# Substitutions in a nanobody against a Corynebacterium globin

The target was a globin from Corynebacterium: MYEALGGDAFFRRLVSGFYQQVRKDDLIGPMYPEDDWDGAEDRLRWFLAQYWGGPTTYNEQRGAPMLRRRHLPYPIGMAEAERWLELMNRSLDQFTAEELNEEQRGALVNHMERVAYMTINQPGEHPGMPTKRNLL

The starting nanobody, numbered sequentially along its chain, was: EVQLQESGGGLVQAGGSLRLSCAASGSSISDRLAGWYRQAPGKQREVVAVILEDGEAYYVDSVKGRFTISRDNAKNTVYLQMNSLKPEDTAVYYCNVRNKTRFNEREWGKGTLVTVSS

All structures and outcomes here were computed, and none was tested in the lab.

## Mutant 1: threonine 101 to serine

Thr101, in the binder's CDR3, lay against target Glu102 and Arg105, with a backbone hydrogen bond to the latter. With serine there, predicted binding improved, and this mutant became the reference.

Ser101 kept the Arg105 contacts and hydrogen-bonded to target Glu102, which also gained a salt bridge from binder Arg102. Dropping the methyl group may have let the loop settle into better polar contacts, although binder Arg98 and Phe103 lost some packing.

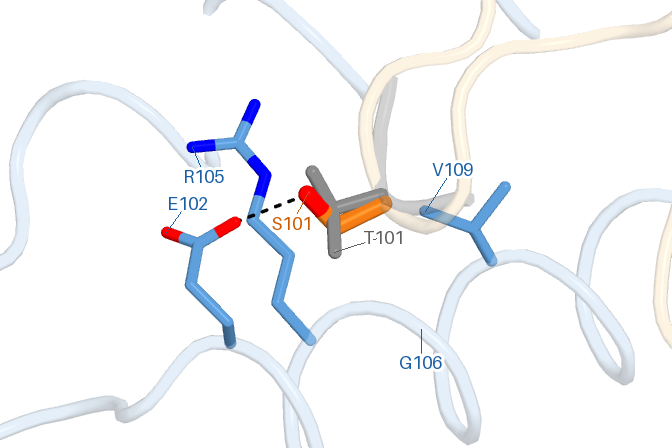
Threonine 101 to serine near target Glu102 and Arg105, with the old side chain gray, the new one orange and target residues blue. Here and below, any dashes link polar atoms that lie close in one sampled model; the discussion ignores those that don't recur across predictions.

## Mutant 2: glutamate 56 to isoleucine

Binder Glu56, in CDR2, had no lasting contact with the target. In the isoleucine variant, modelled recognition of the target was much poorer, so the reference stood.

Ile56 only grazed target Arg114. Exposing a hydrophobic side chain may have been costly, but the contacts did not explain so large a drop.

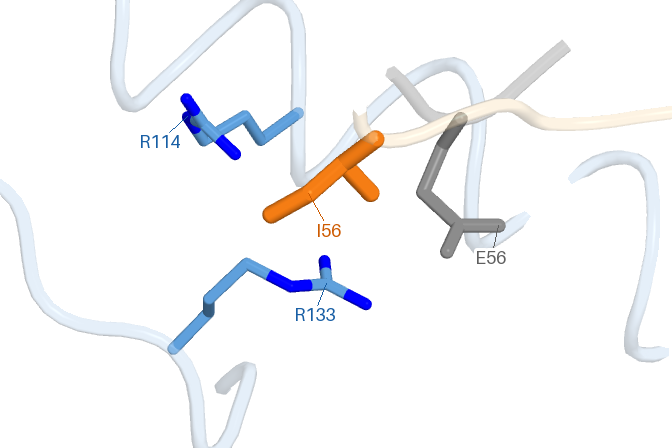
Glutamate 56 to isoleucine, with target Arg114 and Arg133.

## Mutant 3: leucine 52 to arginine, arginine 98 to serine, arginine 106 to histidine

In CDR2, Leu52 rested on target Glu113, Arg114 and Tyr117. In CDR3, Arg98 touched target Val109, hydrogen-bonded to Asn110 and paired with Glu113, while binder Arg106 brushed target Glu82 and Tyr117. Scoring the three substitutions suggested far poorer predicted binding, and they were dropped.

The nanobody could no longer be placed reliably on the target. A positive charge beside target Arg114 was one plausible problem, but no single substitution could be blamed.

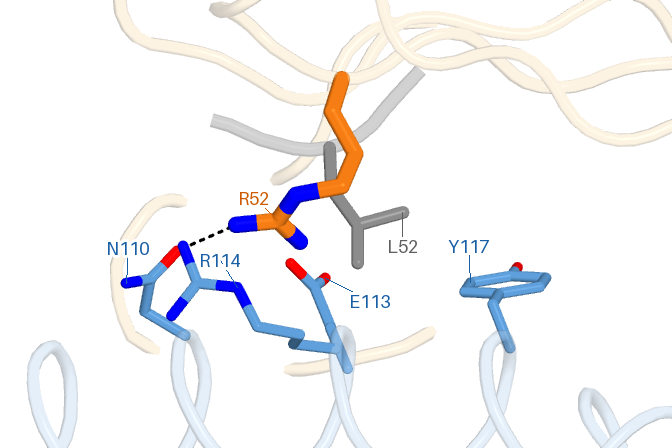
Leucine 52 to arginine, with target Glu113, Arg114 and Tyr117.

## Mutant 4: tyrosine 58 to leucine

Tyr58, in CDR2, lay across target Tyr117, Met118 and Asn121. The predicted consequence of leucine was a sharp loss of binding, and tyrosine stayed.

Leu58 reached target Met78, Tyr117 and Asn121, while binder Leu52 lost contact with target Arg114. A branched aliphatic side chain was probably a poor stand-in for a broad, flat ring.

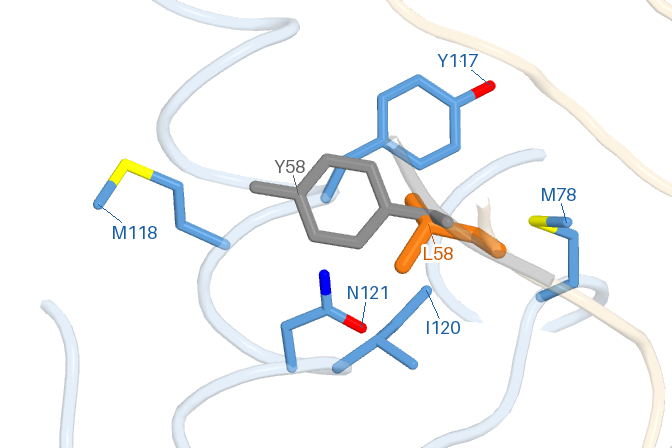
Tyrosine 58 to leucine, with target Met78, Tyr117, Met118 and Asn121.

## Mutant 5: tyrosine 58 to aspartate

This substitution removed the same binder ring from target Tyr117, Met118 and Asn121. In the aspartate variant, predicted recognition was poorer, and the reference was kept.

Asp58 made only glancing contact with target Tyr117, presumably being too short and polar to cover this patch. Leucine had fared worse still, which suggested that ring shape mattered more than hydrophobicity alone.

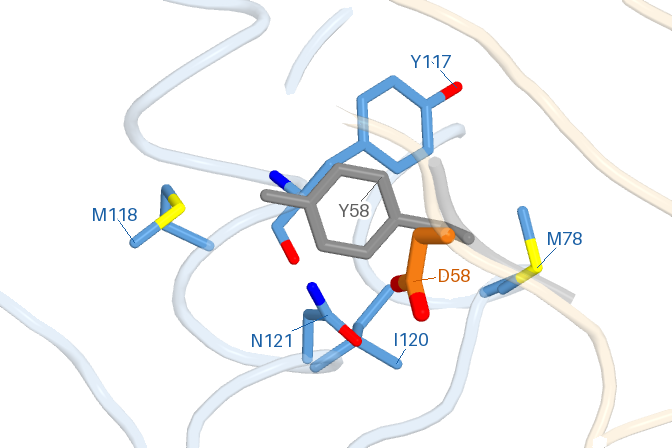
Tyrosine 58 to aspartate, with target Tyr117, Met118 and Asn121.

## Mutant 6: valine 50 to tryptophan, serine 101 to tryptophan, phenylalanine 103 to asparagine

Val50, in CDR2, touched target Met78 and Tyr117. In CDR3, Ser101 hydrogen-bonded to target Glu102 and Arg105, and Phe103 sat against target Glu82, Leu85, Asn89 and Glu113. The computed result suggested much poorer binding, so none of these was kept.

No trustworthy bound arrangement emerged. Two bulky rings could have crowded the interface while asparagine removed aromatic packing, but the effects could not be separated.

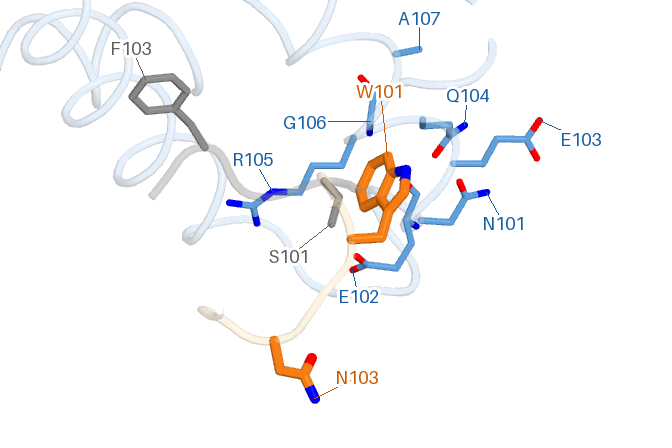
Phenylalanine 103 to asparagine and serine 101 to tryptophan, superimposed on the reference's pose, with target Glu102, Arg105 and Gly106.

## Mutant 7: lysine 100 to leucine

Lys100, in CDR3, only skimmed target Gly106. With leucine in its place, predicted binding worsened greatly, and lysine was retained.

Leu100 lightly touched target Gly106 and Val109, too small a difference to explain the result. This peripheral position may have preferred a charged, well-solvated side chain.

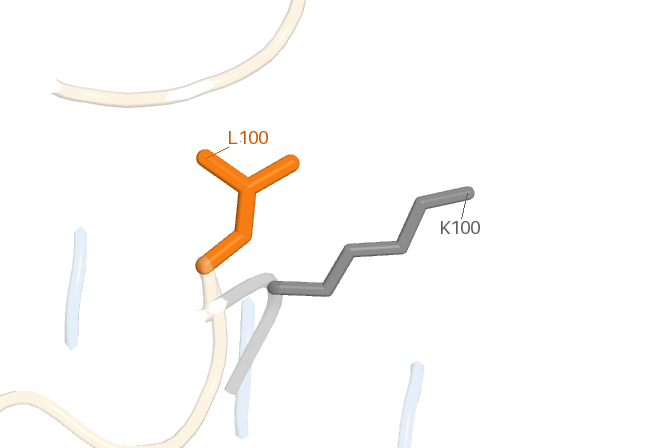
Lysine 100 to leucine, with no target residue near enough to draw.

## Mutant 8: aspartate 31 to tyrosine

Asp31, in CDR1, made a backbone hydrogen bond to target Asn110. In the tyrosine variant, modelled recognition was essentially intact, and the reference did not change.

Tyr31 merely brushed Asn110, so the hydrogen bond apparently contributed little and the ring found nothing useful to cover.

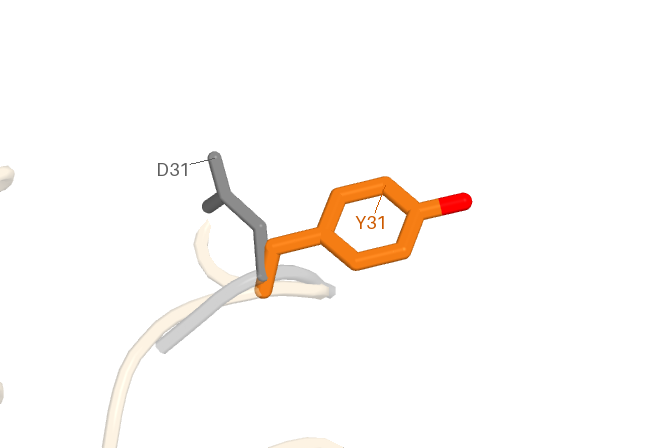
Aspartate 31 to tyrosine, with no target residue within drawing range.

## Mutant 9: valine 50 to aspartate

Binder Val50 nestled against target Met78 and Tyr117. Scoring aspartate there suggested far weaker predicted binding, and it was discarded.

Asp50 kept both neighbors and hydrogen-bonded to Tyr117, but it sat close to the negative charge of target Glu82. Repulsion and the cost of stripping water from a carboxylate probably outweighed the new bond.

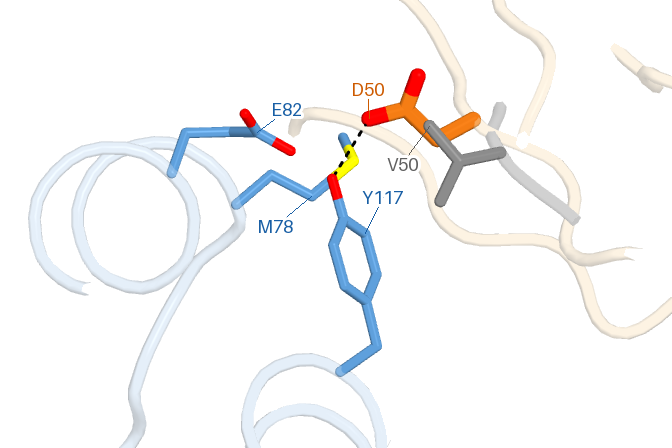
Valine 50 to aspartate, with target Met78, Glu82 and Tyr117.

## Mutant 10: glutamate 53 to arginine, tyrosine 58 to phenylalanine, phenylalanine 103 to tyrosine

Glu53, in CDR2, touched target Asn110 and formed a salt bridge with Arg114, but lay near the similarly charged Glu113. Binder Tyr58 covered target Tyr117, Met118 and Asn121, and binder Phe103 met target Glu82, Leu85, Asn89 and Glu113. Together, the substitutions improved predicted binding and gave a new reference.

Arg53 still touched target Asn110, with neither the repulsion nor the salt bridge. Phe58 contacted target Met78, Tyr117, Ile120 and Asn121, while binder Ala57 and Lys64 gained hydrogen bonds to target Asn121 and Ile120, respectively. Tyr103 kept a backbone hydrogen bond to target Asn89 and leaned on Arg105 and Val109, while binder Ser101 lost its contacts. Charge relief or a snugger CDR2 could have helped, but no substitution was isolated as the cause.

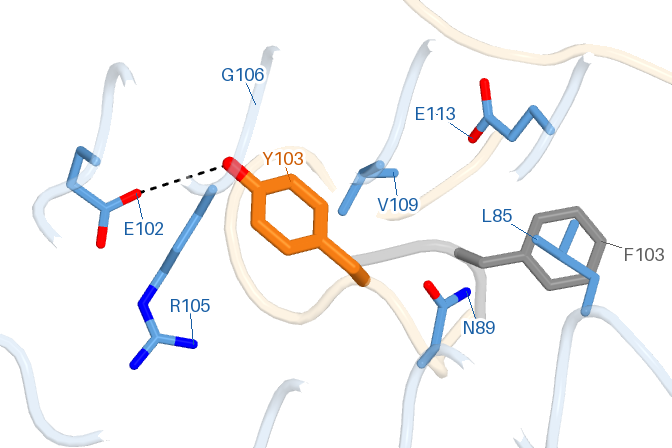
Phenylalanine 103 to tyrosine, with target Leu85, Asn89, Arg105 and Val109.

## Mutant 11: arginine 98 to lysine

Binder Arg98 touched target Val109 and formed a salt bridge with Glu113. In the lysine variant, predicted recognition was about the same, so arginine stayed.

Lys98 only grazed target Leu85 and Asn89. Binder Arg53 took over the pairing with target Glu113, which may have compensated.

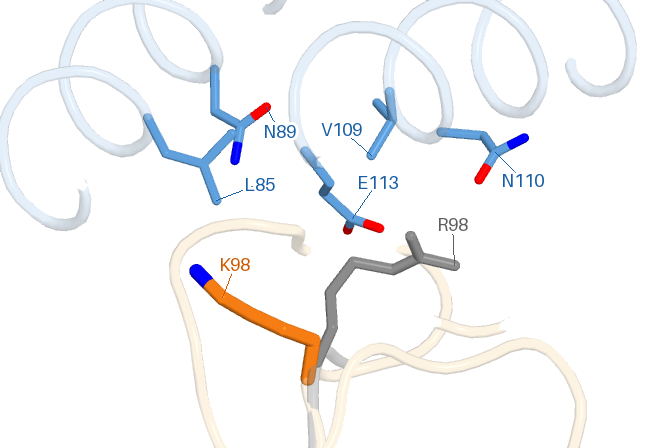
Arginine 98 to lysine, with target Leu85, Asn89, Val109 and Glu113.

## Mutant 12: lysine 100 to arginine

In this reference, binder Lys100 had no persistent target contact. The prediction for arginine suggested roughly unchanged binding, and it was not adopted.

Arg100 found no partner either. Alongside the earlier leucine result, this fitted a preference for a polar or positive side chain.

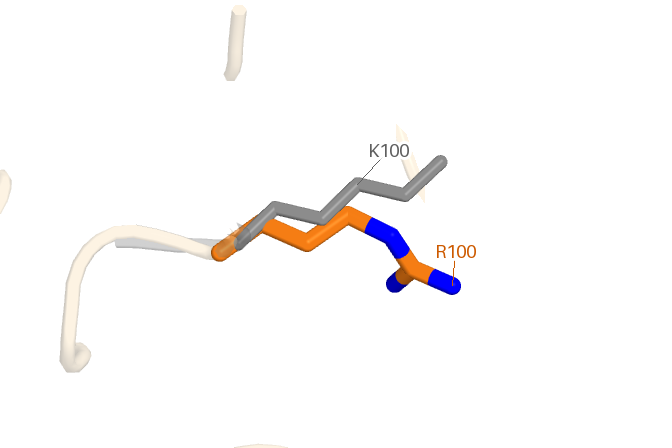
Lysine 100 to arginine, with no target residue close enough to show.

## Mutant 13: asparagine 104 to aspartate

Asn104, in CDR3, lightly touched target Asn89, Arg90 and Asp93. With aspartate, predicted binding held, leaving the reference as it was.

Asp104 sat against target Glu86, Asn89 and Arg90. It formed a salt bridge with Arg90 but also approached target Asp93, so attraction and repulsion may have cancelled.

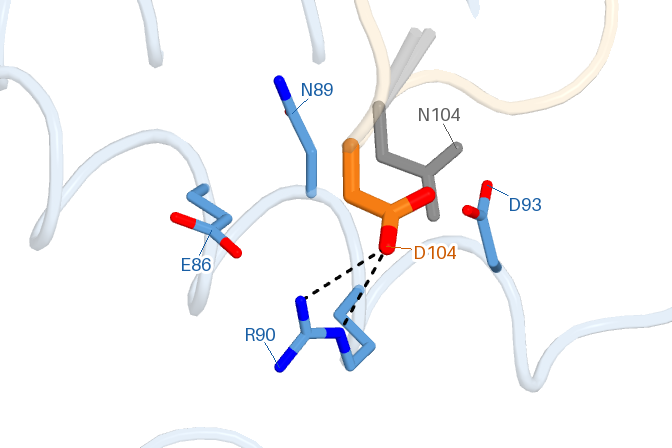
Asparagine 104 to aspartate, with target Glu86, Asn89, Arg90 and Asp93.

## Mutant 14: arginine 106 to glutamine

Arg106, in CDR3, formed a salt bridge with target Glu82. In the glutamine variant, modelled recognition was better, and it became the reference.

Gln106 had no stable target contact. However, binder framework residue Tyr37 now met target Glu82, binder Leu52 reached target Tyr117, and binder Arg53 paired with target Glu113, while a few other contacts lapsed. Removing the long arginine may have let the nanobody seat itself better overall.

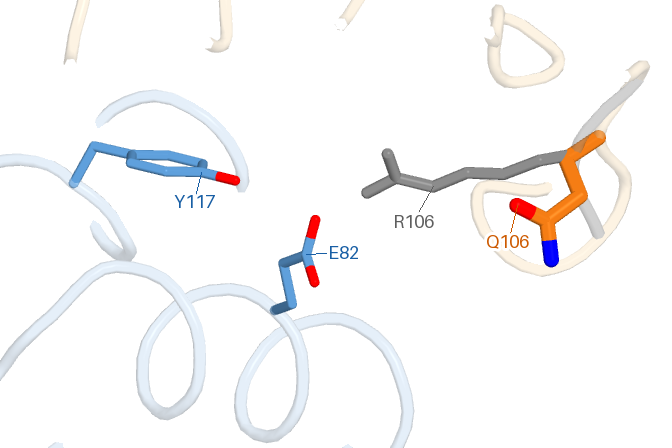
Arginine 106 to glutamine, with target Glu82 and Tyr117.

## Mutant 15: tyrosine 103 to phenylalanine

Binder Tyr103 now rested on target Leu85, Glu86 and Asn89, with a backbone hydrogen bond to Asn89. Scoring the reversal suggested little change in predicted binding, so tyrosine remained.

Phe103 kept those contacts and added target Glu82. The hydroxyl therefore seemed dispensable in this background.

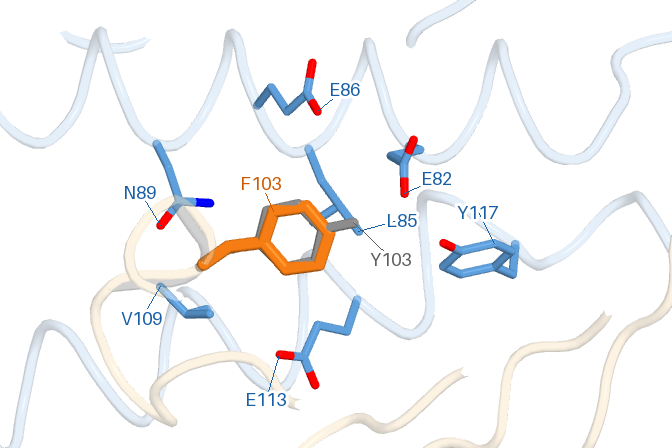
Tyrosine 103 to phenylalanine, with target Glu82, Leu85, Glu86 and Asn89.

## Mutant 16: arginine 53 to lysine

Binder Arg53 lay against target Asn110 and paired with Glu113. With lysine, computed binding held about level, and the reference was retained.

Lys53 only brushed target Asn110, while binder Arg98 gained a salt bridge with target Glu82. Individual charge pairs again appeared replaceable.

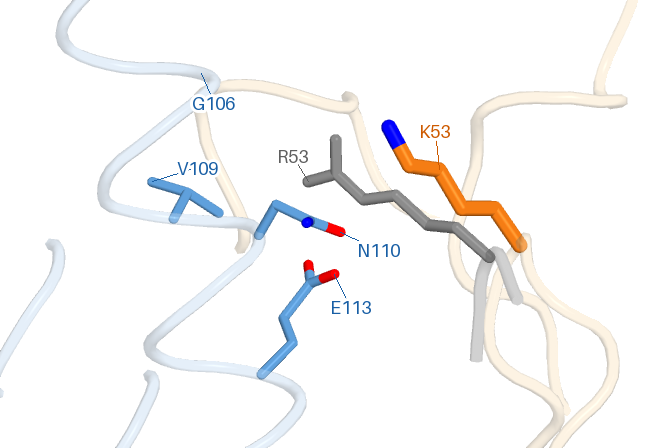
Arginine 53 to lysine, with target Asn110 and Glu113.

## The best design and what the target wants

Mutant 14 was the best design overall: EVQLQESGGGLVQAGGSLRLSCAASGSSISDRLAGWYRQAPGKQREVVAVILRDGEAFYVDSVKGRFTISRDNAKNTVYLQMNSLKPEDTAVYYCNVRNKSRYNEQEWGKGTLVTVSS

It carried glutamate 53 to arginine, tyrosine 58 to phenylalanine, threonine 101 to serine, phenylalanine 103 to tyrosine and arginine 106 to glutamine. Its predicted binding was far better than the starting nanobody's, and its interface was modelled with confidence.

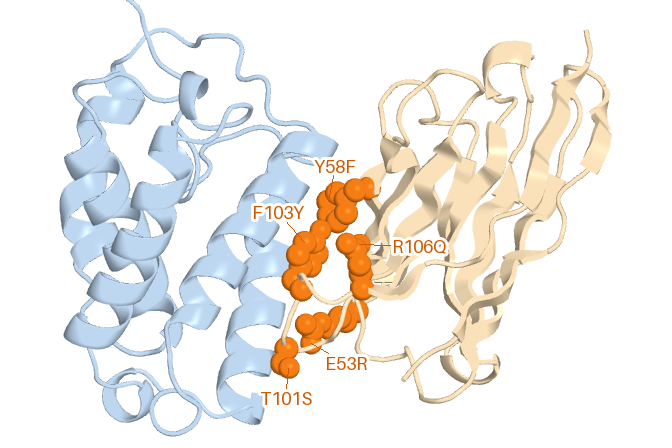
The whole final complex, with the target pale blue, the binder pale orange and side chains that differ from the start as orange spheres.

The predictions favored a hydrophobic CDR2 face over target Met78, Tyr117 and Ile120, with valine at binder position 50, leucine at 52 and an aromatic ring at 58. In CDR3, they favored serine at 101, whose hydrogen bonds to target Glu102 and Arg105 were back in the final design, and either phenylalanine or tyrosine at 103 against target Leu85 and Asn89. Arginine and lysine served about equally at binder positions 53, 98 and 100, while glutamine beat arginine at 106 despite giving up a salt bridge.

The predictions argued against aspartate at binder position 50, losing the ring at 58, and hydrophobic replacements at 56 or 100, even though those last two positions scarcely contacted the target.